# Fitting a minibinder to a Gfo/Idh/MocA family oxidoreductase

A binding site made of helices and loops, with acidic, basic and aromatic side chains interspersed, poses a problem of local matching. Covering nonpolar surface can favor binding, but each polar group buried along with it gives up water and needs a suitable partner in return. Here the site belongs to a Gfo/Idh/MocA family oxidoreductase from Succinivibrionaceae, and the binder is a three-helix protein of 68 residues. All structures and binding outcomes described are computed predictions, not measurements.

Target sequence: MKIAVIGLNWGRVHLSACRELGHEITAVVSRDMEKCRRIADEYGIPGRYQSVSELPGSGFDVISVAVPAAQHYGVLKELQKRSCGIVCEKPVLGFRGTPEMYQDLSGEIFFNYAYPFLQDMDIFYRKLEEMGSIRSISIECLYHLDLNTRFTPEEYFYETVSHPVSLVVHKLQDVVSAVRTAPAEILAQTASGTELRIICREDPSLSGIRHRVTVTGSEARNAAGDDAAPNILRLTGEFVTGSPWHYQPLEYNGKPISEEHFPAADPWYTANKASLGNLLRYFAGEQSRKETLSNGAFDLRKAMIAEDILNCLKA

Starting binder sequence: HKKTRLELMDEFRDDLLEIARQYFAAGGDDDALSTAIDAVEDLLASEGVDGDQTEQLVSWFFDNIGLP

Folding the sequences together gives this model.
């Protein structure tokens, strides 16, 4: 396929993914012409543009958007009427998106959410299916980031939690209502009666981040004989500043059900390439839309559901 | 023989964390981010790090500045 990439900071991940899959990058867009030229020369890319308005109106199978979230609205408004595939980095519009801006977005746009593609997620999904009915899901994101003073607590809550929320939306596509019940807490409900509890707070004992997703089954463990203890599936990721992200073995009822991994690559980098790879196979005609969504892809509708859960933080 | 990502992280950790500190000191906005990423890329190019390894270290730099 012929692909254009917009934004050349994070967009290098998109360039790498496209080359790994054997696709042709024919254009890059960056306001920084020197960077645009340097990267285009490095990758042998003929088209070099400083703005989306300079990009040719045709000749691309896919356009990949990797600019900061603040630029998403303007870029997507220009691109959404094109007949080619559109891939955009998450989020859709993020914490600063307005209802009017969301209403203006339409068309066949996909969003690159990496969390569903983390290592061993196939084991997580199989176990989740085996658990049957789910009583509750807890998302806990704890942080103490010495290098990050950019966000208000609400903005950080929104941005950080969007990752594990995407996992929930991928597997639980029920209609949810969400209420901010405390400064660091959201409570949500699904149509099936699953309770979703989301916590994001600072923890001064950390030097980084801990993401934890806990799934509690409706059925009792060993239903025939014990104190109705539920089945519990847990995913834990940890980041220490200056070190790689580390994902613990998946836990079921307190026992590991996957292997410990020491990745040669960053687990987020790997997950992002897998997510992009899934989308590019769809646009290449190598995979159905249904299979693409089933693997963890986010179309505009799914991505808006994920952000809508968090929009109670914007009040 | 190509260095692993972990070997490159050990080699460049202090330099990349200093670039992260400068990013925050500049206000952590989009202009500061572009400046920081250019500094990371220039550092790695000057040390002979190839393009695919550069992408992995840039991804890790994003983690260290807390861009979720």
């Amino acid at each position: 396929m012929k692909i254009a990439v917009i934004g050349l900071n994070w967009g290098r991940v998109h360039l790498s993914a496209c080359r790994e899959l054997g696709h042709e990058i024919t254009a890059v867009v960056s306001r920084d012409m020197e960077k645009c030229r340097r990267i285009a020369d490095e990758y042998g890319i003929p088209g070099r543009y400083q703005s989306v308005s300079e990009l040719p109106g045709s000749g691309f199978d896919v356009i990949s958007v990797a600019v900061p979230a603040a630029q998403h609205y303007g870029v997507l408004k220009e691109l959404q009427k094109r007949s080619c595939g559109i891939v955009c980095e998450k989020p859709v519009l993020g914490f600063r998106g307005t209802p009017e801006m969301y209403q203006d977005l339409s068309g066949e746009i996909f969003f690159n959410y990496a969390y569903p593609f983390l290592q061993d997620m196939d084991i997580f999904y199989r176990k989740l299916e085996e658990m049957g009915s789910i009583r509750s899901i807890s998302i806990e994101c704890l942080y103490h980031l010495d290098l990050n003073t950019r966000f208000t607590p609400e903005e950080y809550f929104y941005e950080t939690v969007s990752h594990p929320v995407s996992l929930v939306v991928h597997k639980l596509q029920d209609v949810v209502s969400a209420v901010r019940t405390a400064p660091a807490e959201i409570l949500a409900q699904t149509a099936s009666g699953t309770e979703l509890r989301i916590i994001c707070r600072e923890d001064p004992s950390l030097s980084g981040i801990r993401h934890r997703v806990t799934v509690t089954g409706s059925e009792a463990r060993n239903a025939a004989g014990d104190d109705a203890a539920p089945n519990i599936l847990r995913l834990t990721g940890e980041f220490v500043t200056g070190s790689p992200w580390h994902y613990q073995p998946l836990e079921y009822n307190g026992k590991p059900i996957s292997e410990e991994h020491f990745p040669a690559a960053d687990p987020w980098y790997t997950a992002n390439k897998a997510s992009l790879g899934n989308l590019l196979r769809y646009f290449a005609g190598e995979q159905s839309r249904k299979e693409t969504l089933s693997n963890g892809a986010f179309d505009l509708r799914k991505a808006m559901i994920a952000e809508d859960i968090l929009n109670c933080l914007k009040a | 023989h190509k260095k692993t990502r972990l070997e490159l992280m050990d080699e460049f950790r202090d330099d990349l964390l200093e670039i992260a500190r400068q990013y925050f000191a500049a206000g952590g906005d989009d202009d500061a981010l572009s400046t920081a990423i250019d500094a990371v890329e220039d550092l790695l190019a000057s040390e002979g790090v190839d393009g695919d390894q550069t992408e992995q270290l840039v991804s890790w730099f994003f983690d260290n500045i807390g861009l979720p």

Each candidate is made from the best design so far, called the parent, and compared with it. Mutations always refer to the binder.

## Candidate 1: L17→F

Prediction places L17→F below the parent. In helix 1, L17 rests against the target's loop residue G242. The mutant yields no reliable bound model, so its contacts are unknown. A rigid ring may fit this stretch of backbone less easily than leucine, which stays.

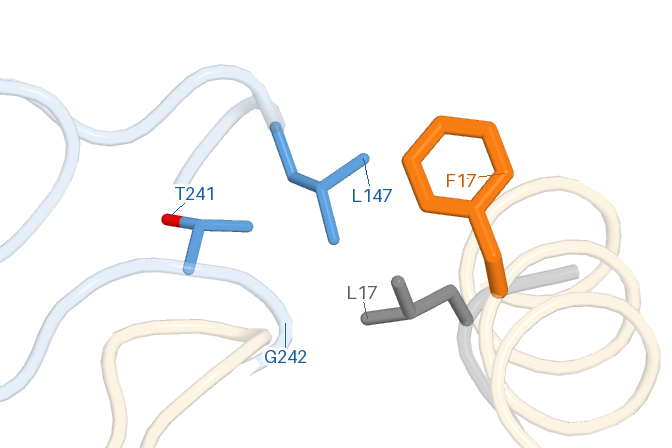
L17→F beside target L147, T241 and G242, with the old side chain gray, the new one orange and target residues blue. The close-ups each come from a single predicted structure, whose polar contacts are dashed; the text goes by what most predictions agree on, which may be fewer bonds.

## Candidate 2: D63→Q

With D63→Q in place, predicted binding rises sharply. D63, in helix 3, lies against target F239 and W245, with its negative charge close to that of target D266. Q63 hydrogen-bonds to D266 and touches target F239 and W268. Nearby, binder L67 gains contact with target E159, and binder P68 with target W245.

The likely explanation is that a neutral amide turns a repulsion between carboxylates into a favorable pairing. This candidate becomes the parent.

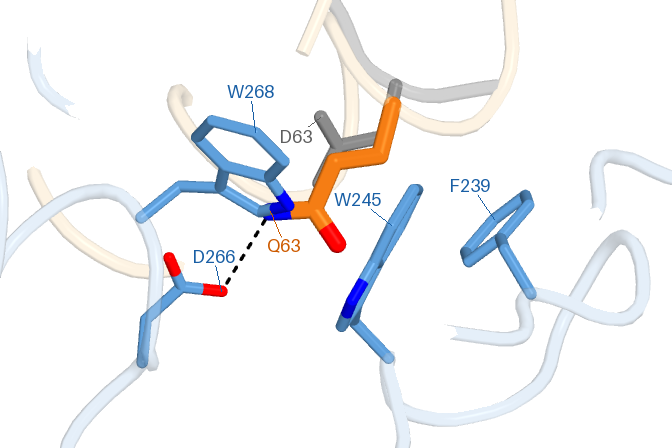
D63→Q with target F239, W245, D266 and W268.

## Candidate 3: E41→Q/P68→V

Once E41→Q/P68→V is made, the binder is expected to grip more loosely than the parent. E41, in helix 2, forms salt bridges with target R12 and R38. Glutamine still touches R12 but forms neither bridge. At the binder's C terminus, valine keeps the backbone hydrogen bond to target H163 and the contact with target W268, but loses target W245.

Hydrogen bonds to target N9 and R150 also disappear elsewhere. Lost charge pairing is a plausible cause, although either mutation could contribute. Neither is kept.

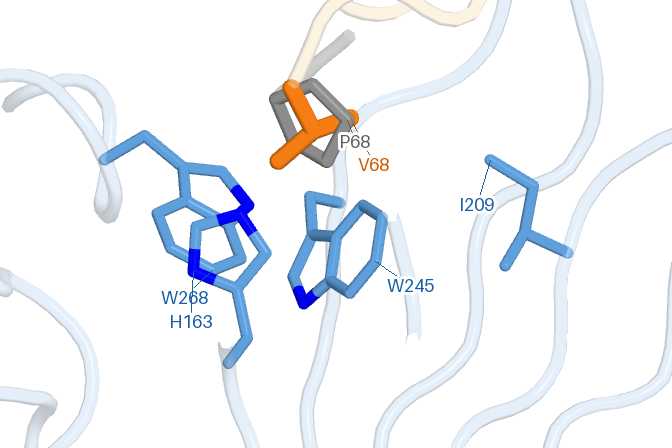
P68→V with target H163, I209, W245 and W268.

## Candidate 4: F24→I/I37→Y

If tested, F24→I/I37→Y is predicted to come out far behind the parent. In helix 1, F24 touches target L147, whereas isoleucine touches target T149. In helix 2, Y37 preserves the contact of I37 with target N9 and adds a hydrogen bond to its backbone.

The binder's tail, however, loses interactions with target E159, H163 and W245. Accommodating the new side chains may shift the binder enough to outweigh the added bond. The parent stands.

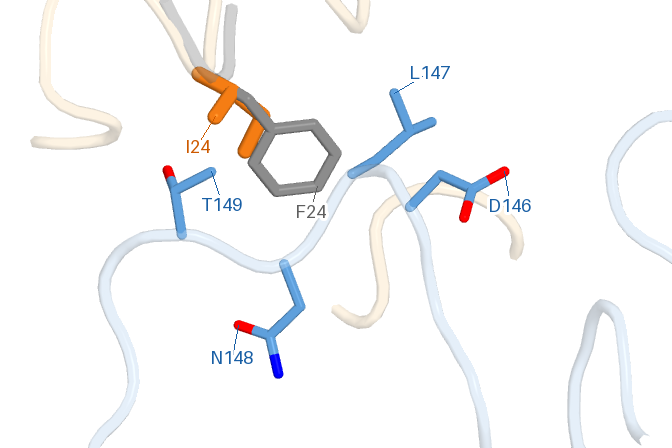
F24→I with target D146, L147, N148 and T149.

## Candidate 5: G28→Y/G66→F

After G28→Y/G66→F, the computed affinity is much lower. Both glycines lie in binder loops and make backbone hydrogen bonds, G28 to target R150 and G66 to target Y156. The mutant cannot be placed on the target with confidence. Glycine allows tight approaches and unusual backbone angles, so an aromatic replacement could disturb either loop. Both glycines stay.

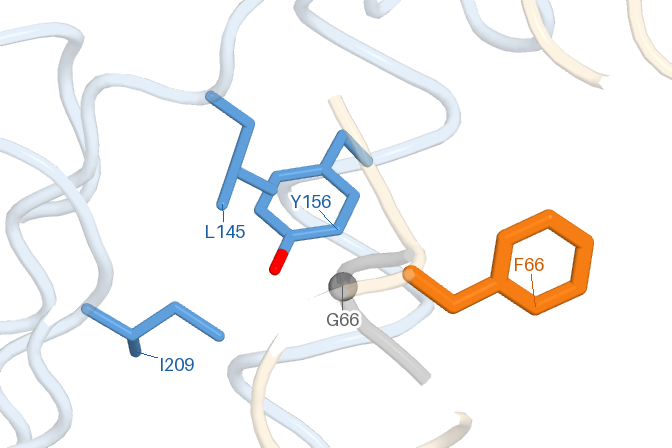
G66→F laid onto the parent's pose, with target L145, Y156 and I209.

## Candidate 6: D30→R/W60→Y

In silico, D30→R/W60→Y should lower affinity greatly. D30, in helix 2, touches the target's P68. W60, in helix 3, covers target G242 and S243 and hydrogen-bonds to the latter's backbone.

No dependable complex emerges for the mutant, so explanations are tentative. Arginine may be repelled by nearby target R150, and tyrosine may fail to reproduce the shape and bonding geometry of the indole. The pair is set aside.

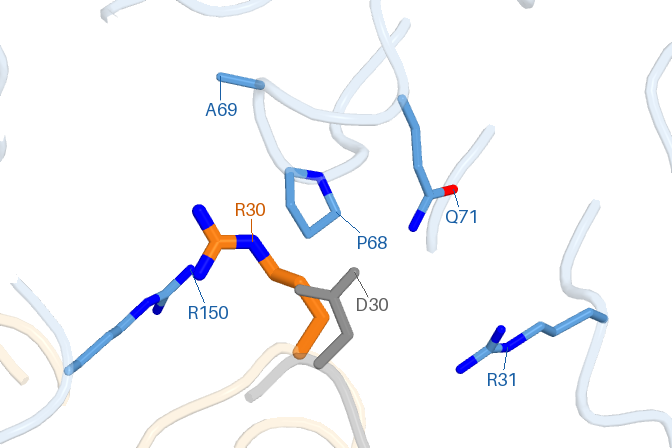
D30→R laid onto the parent's pose, with target R31, P68, Q71 and R150.

## Candidate 7: R5→I

Modelling places R5→I far below the parent. R5, in helix 1, hydrogen-bonds to the backbone of target P263 and A264 and lies along target A265 and D266. Isoleucine touches A264 and A265 but makes neither bond.

Elsewhere, binder D52 gains bonds to target Y269 and K273, while binder S34 and E55 lose theirs to target N9 and R12, respectively. A short, β-branched side chain seems to seat poorly on this loop, and it is not kept.

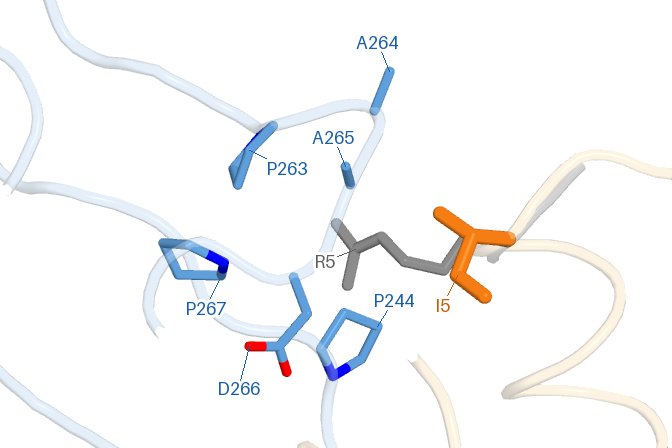
R5→I with target P244 and the segment from P263 to P267.

## Candidate 8: R5→F/E55→A

With R5→F/E55→A in place, modelled binding rises substantially. F5 retains the contacts with target A265 and D266, and its backbone hydrogen-bonds to that of target A264. In helix 3, A55 still touches target R12 and Y269, but gives up glutamate's salt bridge to R12, contact with target S16 and hydrogen bond to target Y43. The backbone of binder G51 now bonds to Y43.

A flat ring may follow the loop better than isoleucine, and alanine may let helix 3 settle closer. Their separate contributions are unknown, and both join Q63 in the new parent.

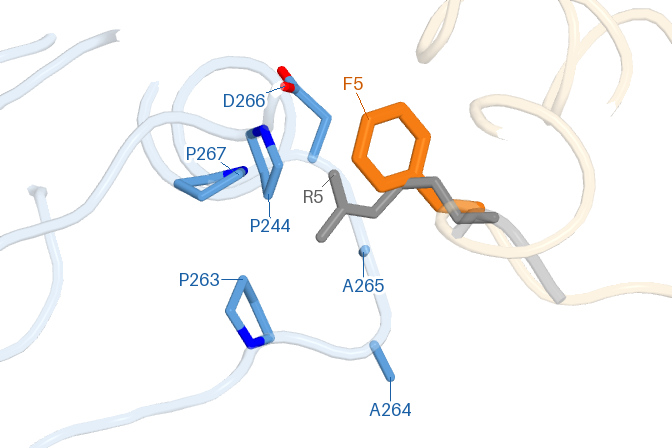
R5→F with target P244 and the segment from P263 to P267.

## Candidate 9: R13→L/G66→Y

Once R13→L/G66→Y is made, the predicted grip is looser than the parent's. In helix 1, leucine still touches target G242 but cannot supply arginine's hydrogen bond to its backbone. Y66 only grazes target Y156, without glycine's backbone bond, and binder L67 leaves target F151. Each mutation removes a hydrogen bond for little apparent return, and neither is retained.

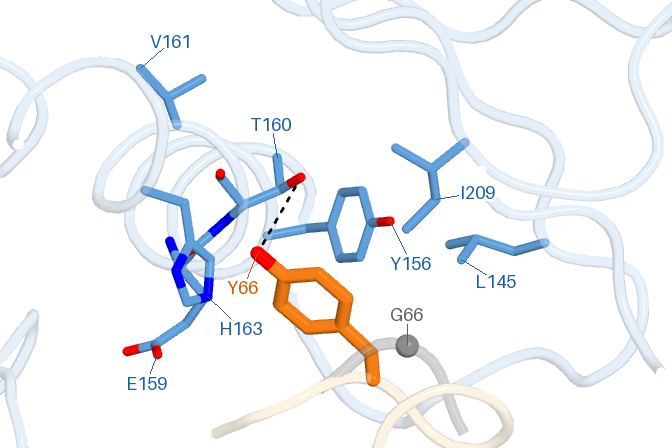
G66→Y with target L145, Y156, E159, H163 and I209.

## Candidate 10: F62→N/N64→D

In a test, F62→N/N64→D would be expected to trail the parent. Both positions are in helix 3. F62 spans target N9 and W10, while asparagine reaches only W10. D64 preserves the contacts of N64 with target F239 and the G242 backbone.

Several contacts also shift elsewhere. Reduced nonpolar coverage or the cost of burying a new charge could explain the decline. The parent is unchanged.

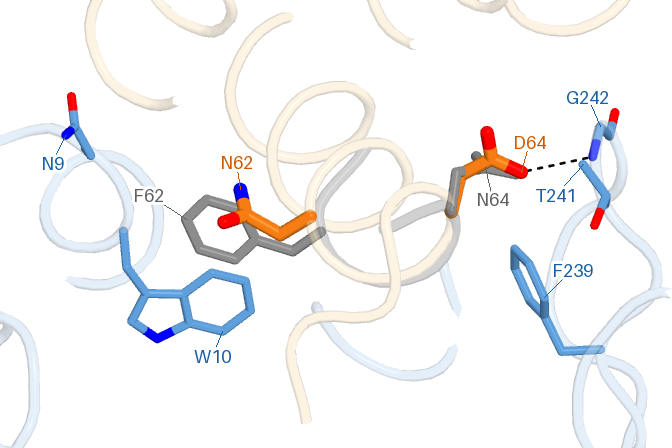
F62→N/N64→D with target N9, W10, F239, T241 and G242.

## Candidate 11: F24→D/D30→W

After F24→D/D30→W, predicted affinity is about the same. D24 keeps contact with target L147 and N148, loses target T149 and adds a hydrogen bond to the N148 backbone. W30 still touches the target's P68 but lacks the salt bridge from D30 to target R150. These positions may be tolerant, or a gain may cancel a loss. The parent stays.

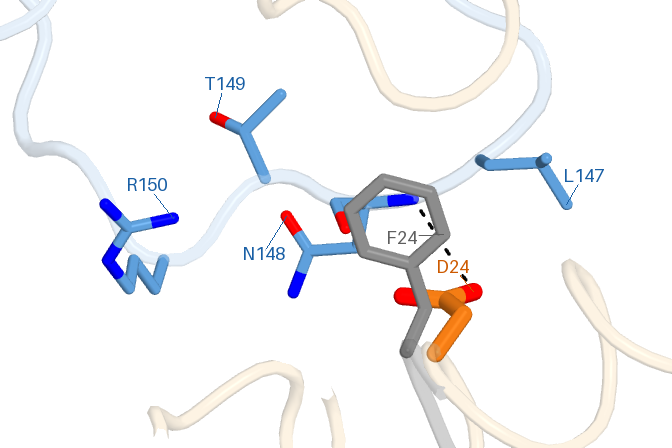
F24→D with target L147, N148, T149 and R150.

## Candidate 12: D52→K

In silico, D52→K should leave affinity essentially unaltered. D52, in helix 3, hydrogen-bonds to target S16 but sits near the like charge of target E20. Lysine forms a salt bridge with E20 and loses the S16 bond, while binder G51 and S59 lose hydrogen bonds to target Y43 and Y269, respectively. These losses may offset the better charge match, and D52 remains.

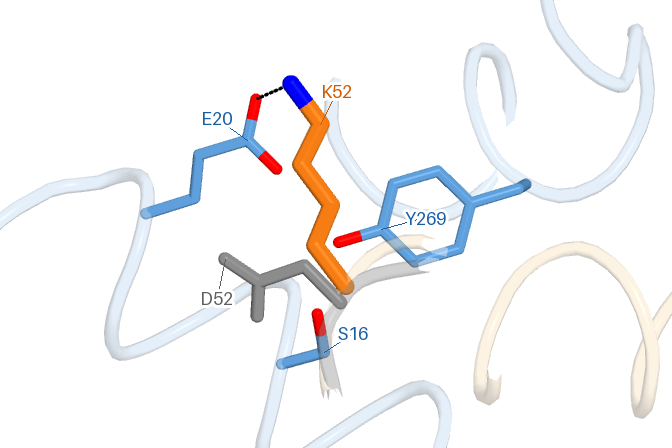
D52→K with target S16, E20 and Y269.

## Candidate 13: A55→F

The calculation ranks A55→F far below the parent. Alanine touches target R12 and Y269, and phenylalanine also reaches target S16 and Y43. Contacts along helix 2 rearrange, and binder S34 loses its hydrogen bond to target N9. The ring probably wedges the surfaces out of register, so touching more residues brings no benefit. Alanine stays.

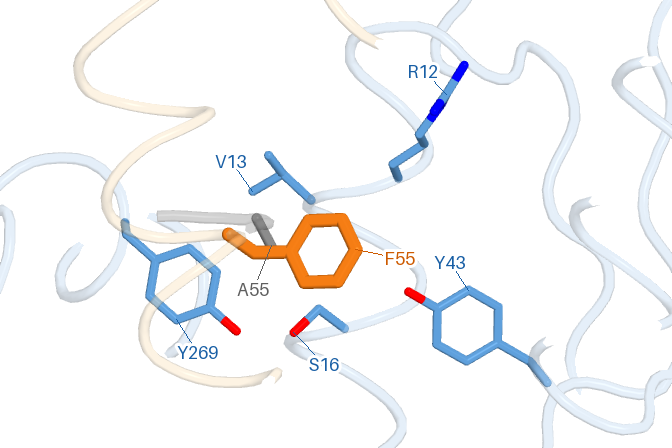
A55→F with target R12, V13, S16, Y43 and Y269.

## Candidate 14: E41→M/I65→R

With E41→M/I65→R in place, computed binding falls. Methionine lies against target K35, R38 and I39 but forfeits glutamate's salt bridges to target R12, K35 and R38. I65, at the end of helix 3, has no persistent target contact, and arginine there only brushes target L147.

As with E41→Q, removing the acid accompanies a decline, although neither candidate isolates it. Both mutations are dropped.

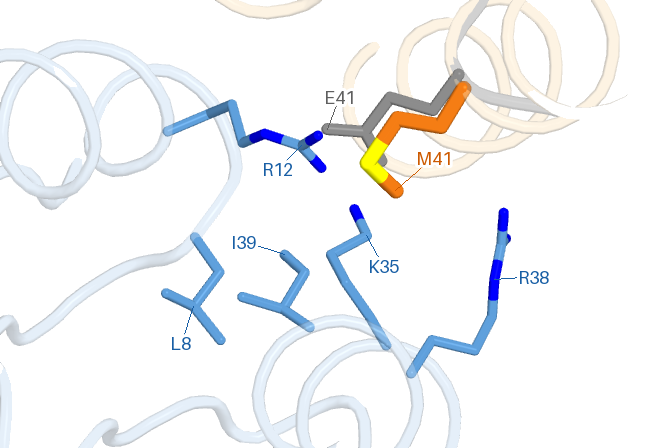
E41→M with target L8, R12, K35, R38 and I39.

## Candidate 15: P68→F

Once P68→F is made, the binder is predicted to hold about as tightly as the parent. F68 keeps proline's interactions with target H163, W245 and W268, adds packing against target H163 and I209, and bonds through its backbone to target K90. Meanwhile, binder S59 and G66 lose hydrogen bonds to target Y269 and Y156, respectively. The changes appear to balance, and proline is retained.

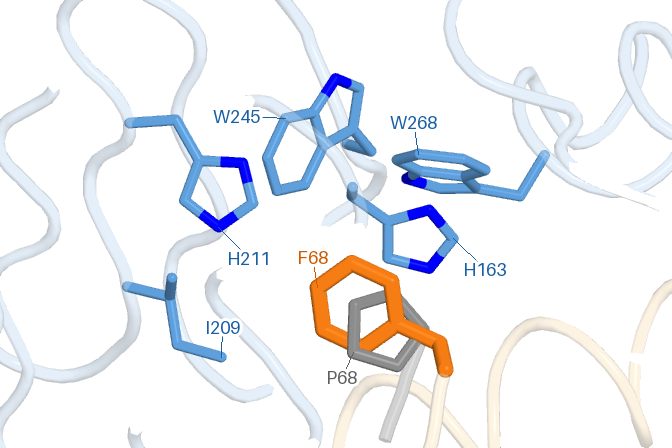
P68→F with target H163, I209, H211, W245 and W268.

## The resulting design

The best design in the series is candidate 8, which carries R5→F/E55→A/D63→Q. It is predicted to bind far better than the starting design, and its interface is modelled with confidence.

Final binder sequence: HKKTFLELMDEFRDDLLEIARQYFAAGGDDDALSTAIDAVEDLLASEGVDGDQTAQLVSWFFQNIGLP

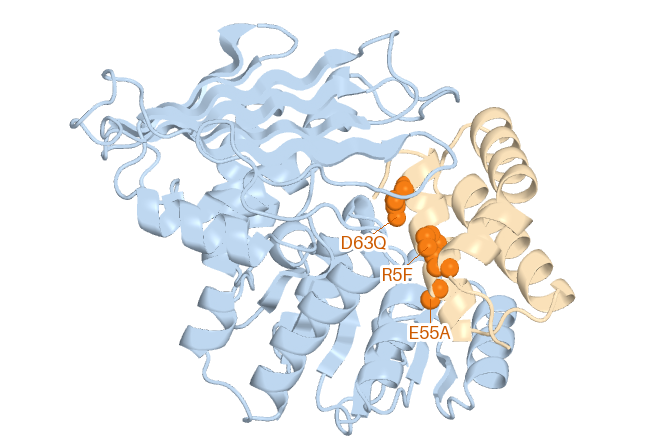
The whole final complex, with the target pale blue, the binder pale orange and the side chains of R5→F/E55→A/D63→Q as orange spheres.

## What this target wants from a binder

The clearest predicted preferences lie on helix 3: a neutral hydrogen-bonding glutamine at position 63, facing target D266, and a small side chain at 55, beside target R12 and Y269. On helix 1, the predictions favor phenylalanine at 5, seen only together with A55.

Paired mutations give less certain support for an acid at 41 facing the target's basic cluster, aromatic W60 and F62, hydrogen bonds from R13 and N64 to target G242, and loop glycines, particularly G66. Binder positions 52 and 68, and perhaps 24 and 30, accept some substitution without clear gain.

The predictions argue against an acid at 63, phenylalanine at 17 or 55, and isoleucine at 5. More generally, they favor side chains that suit their local partners while leaving the rest of the binder well seated.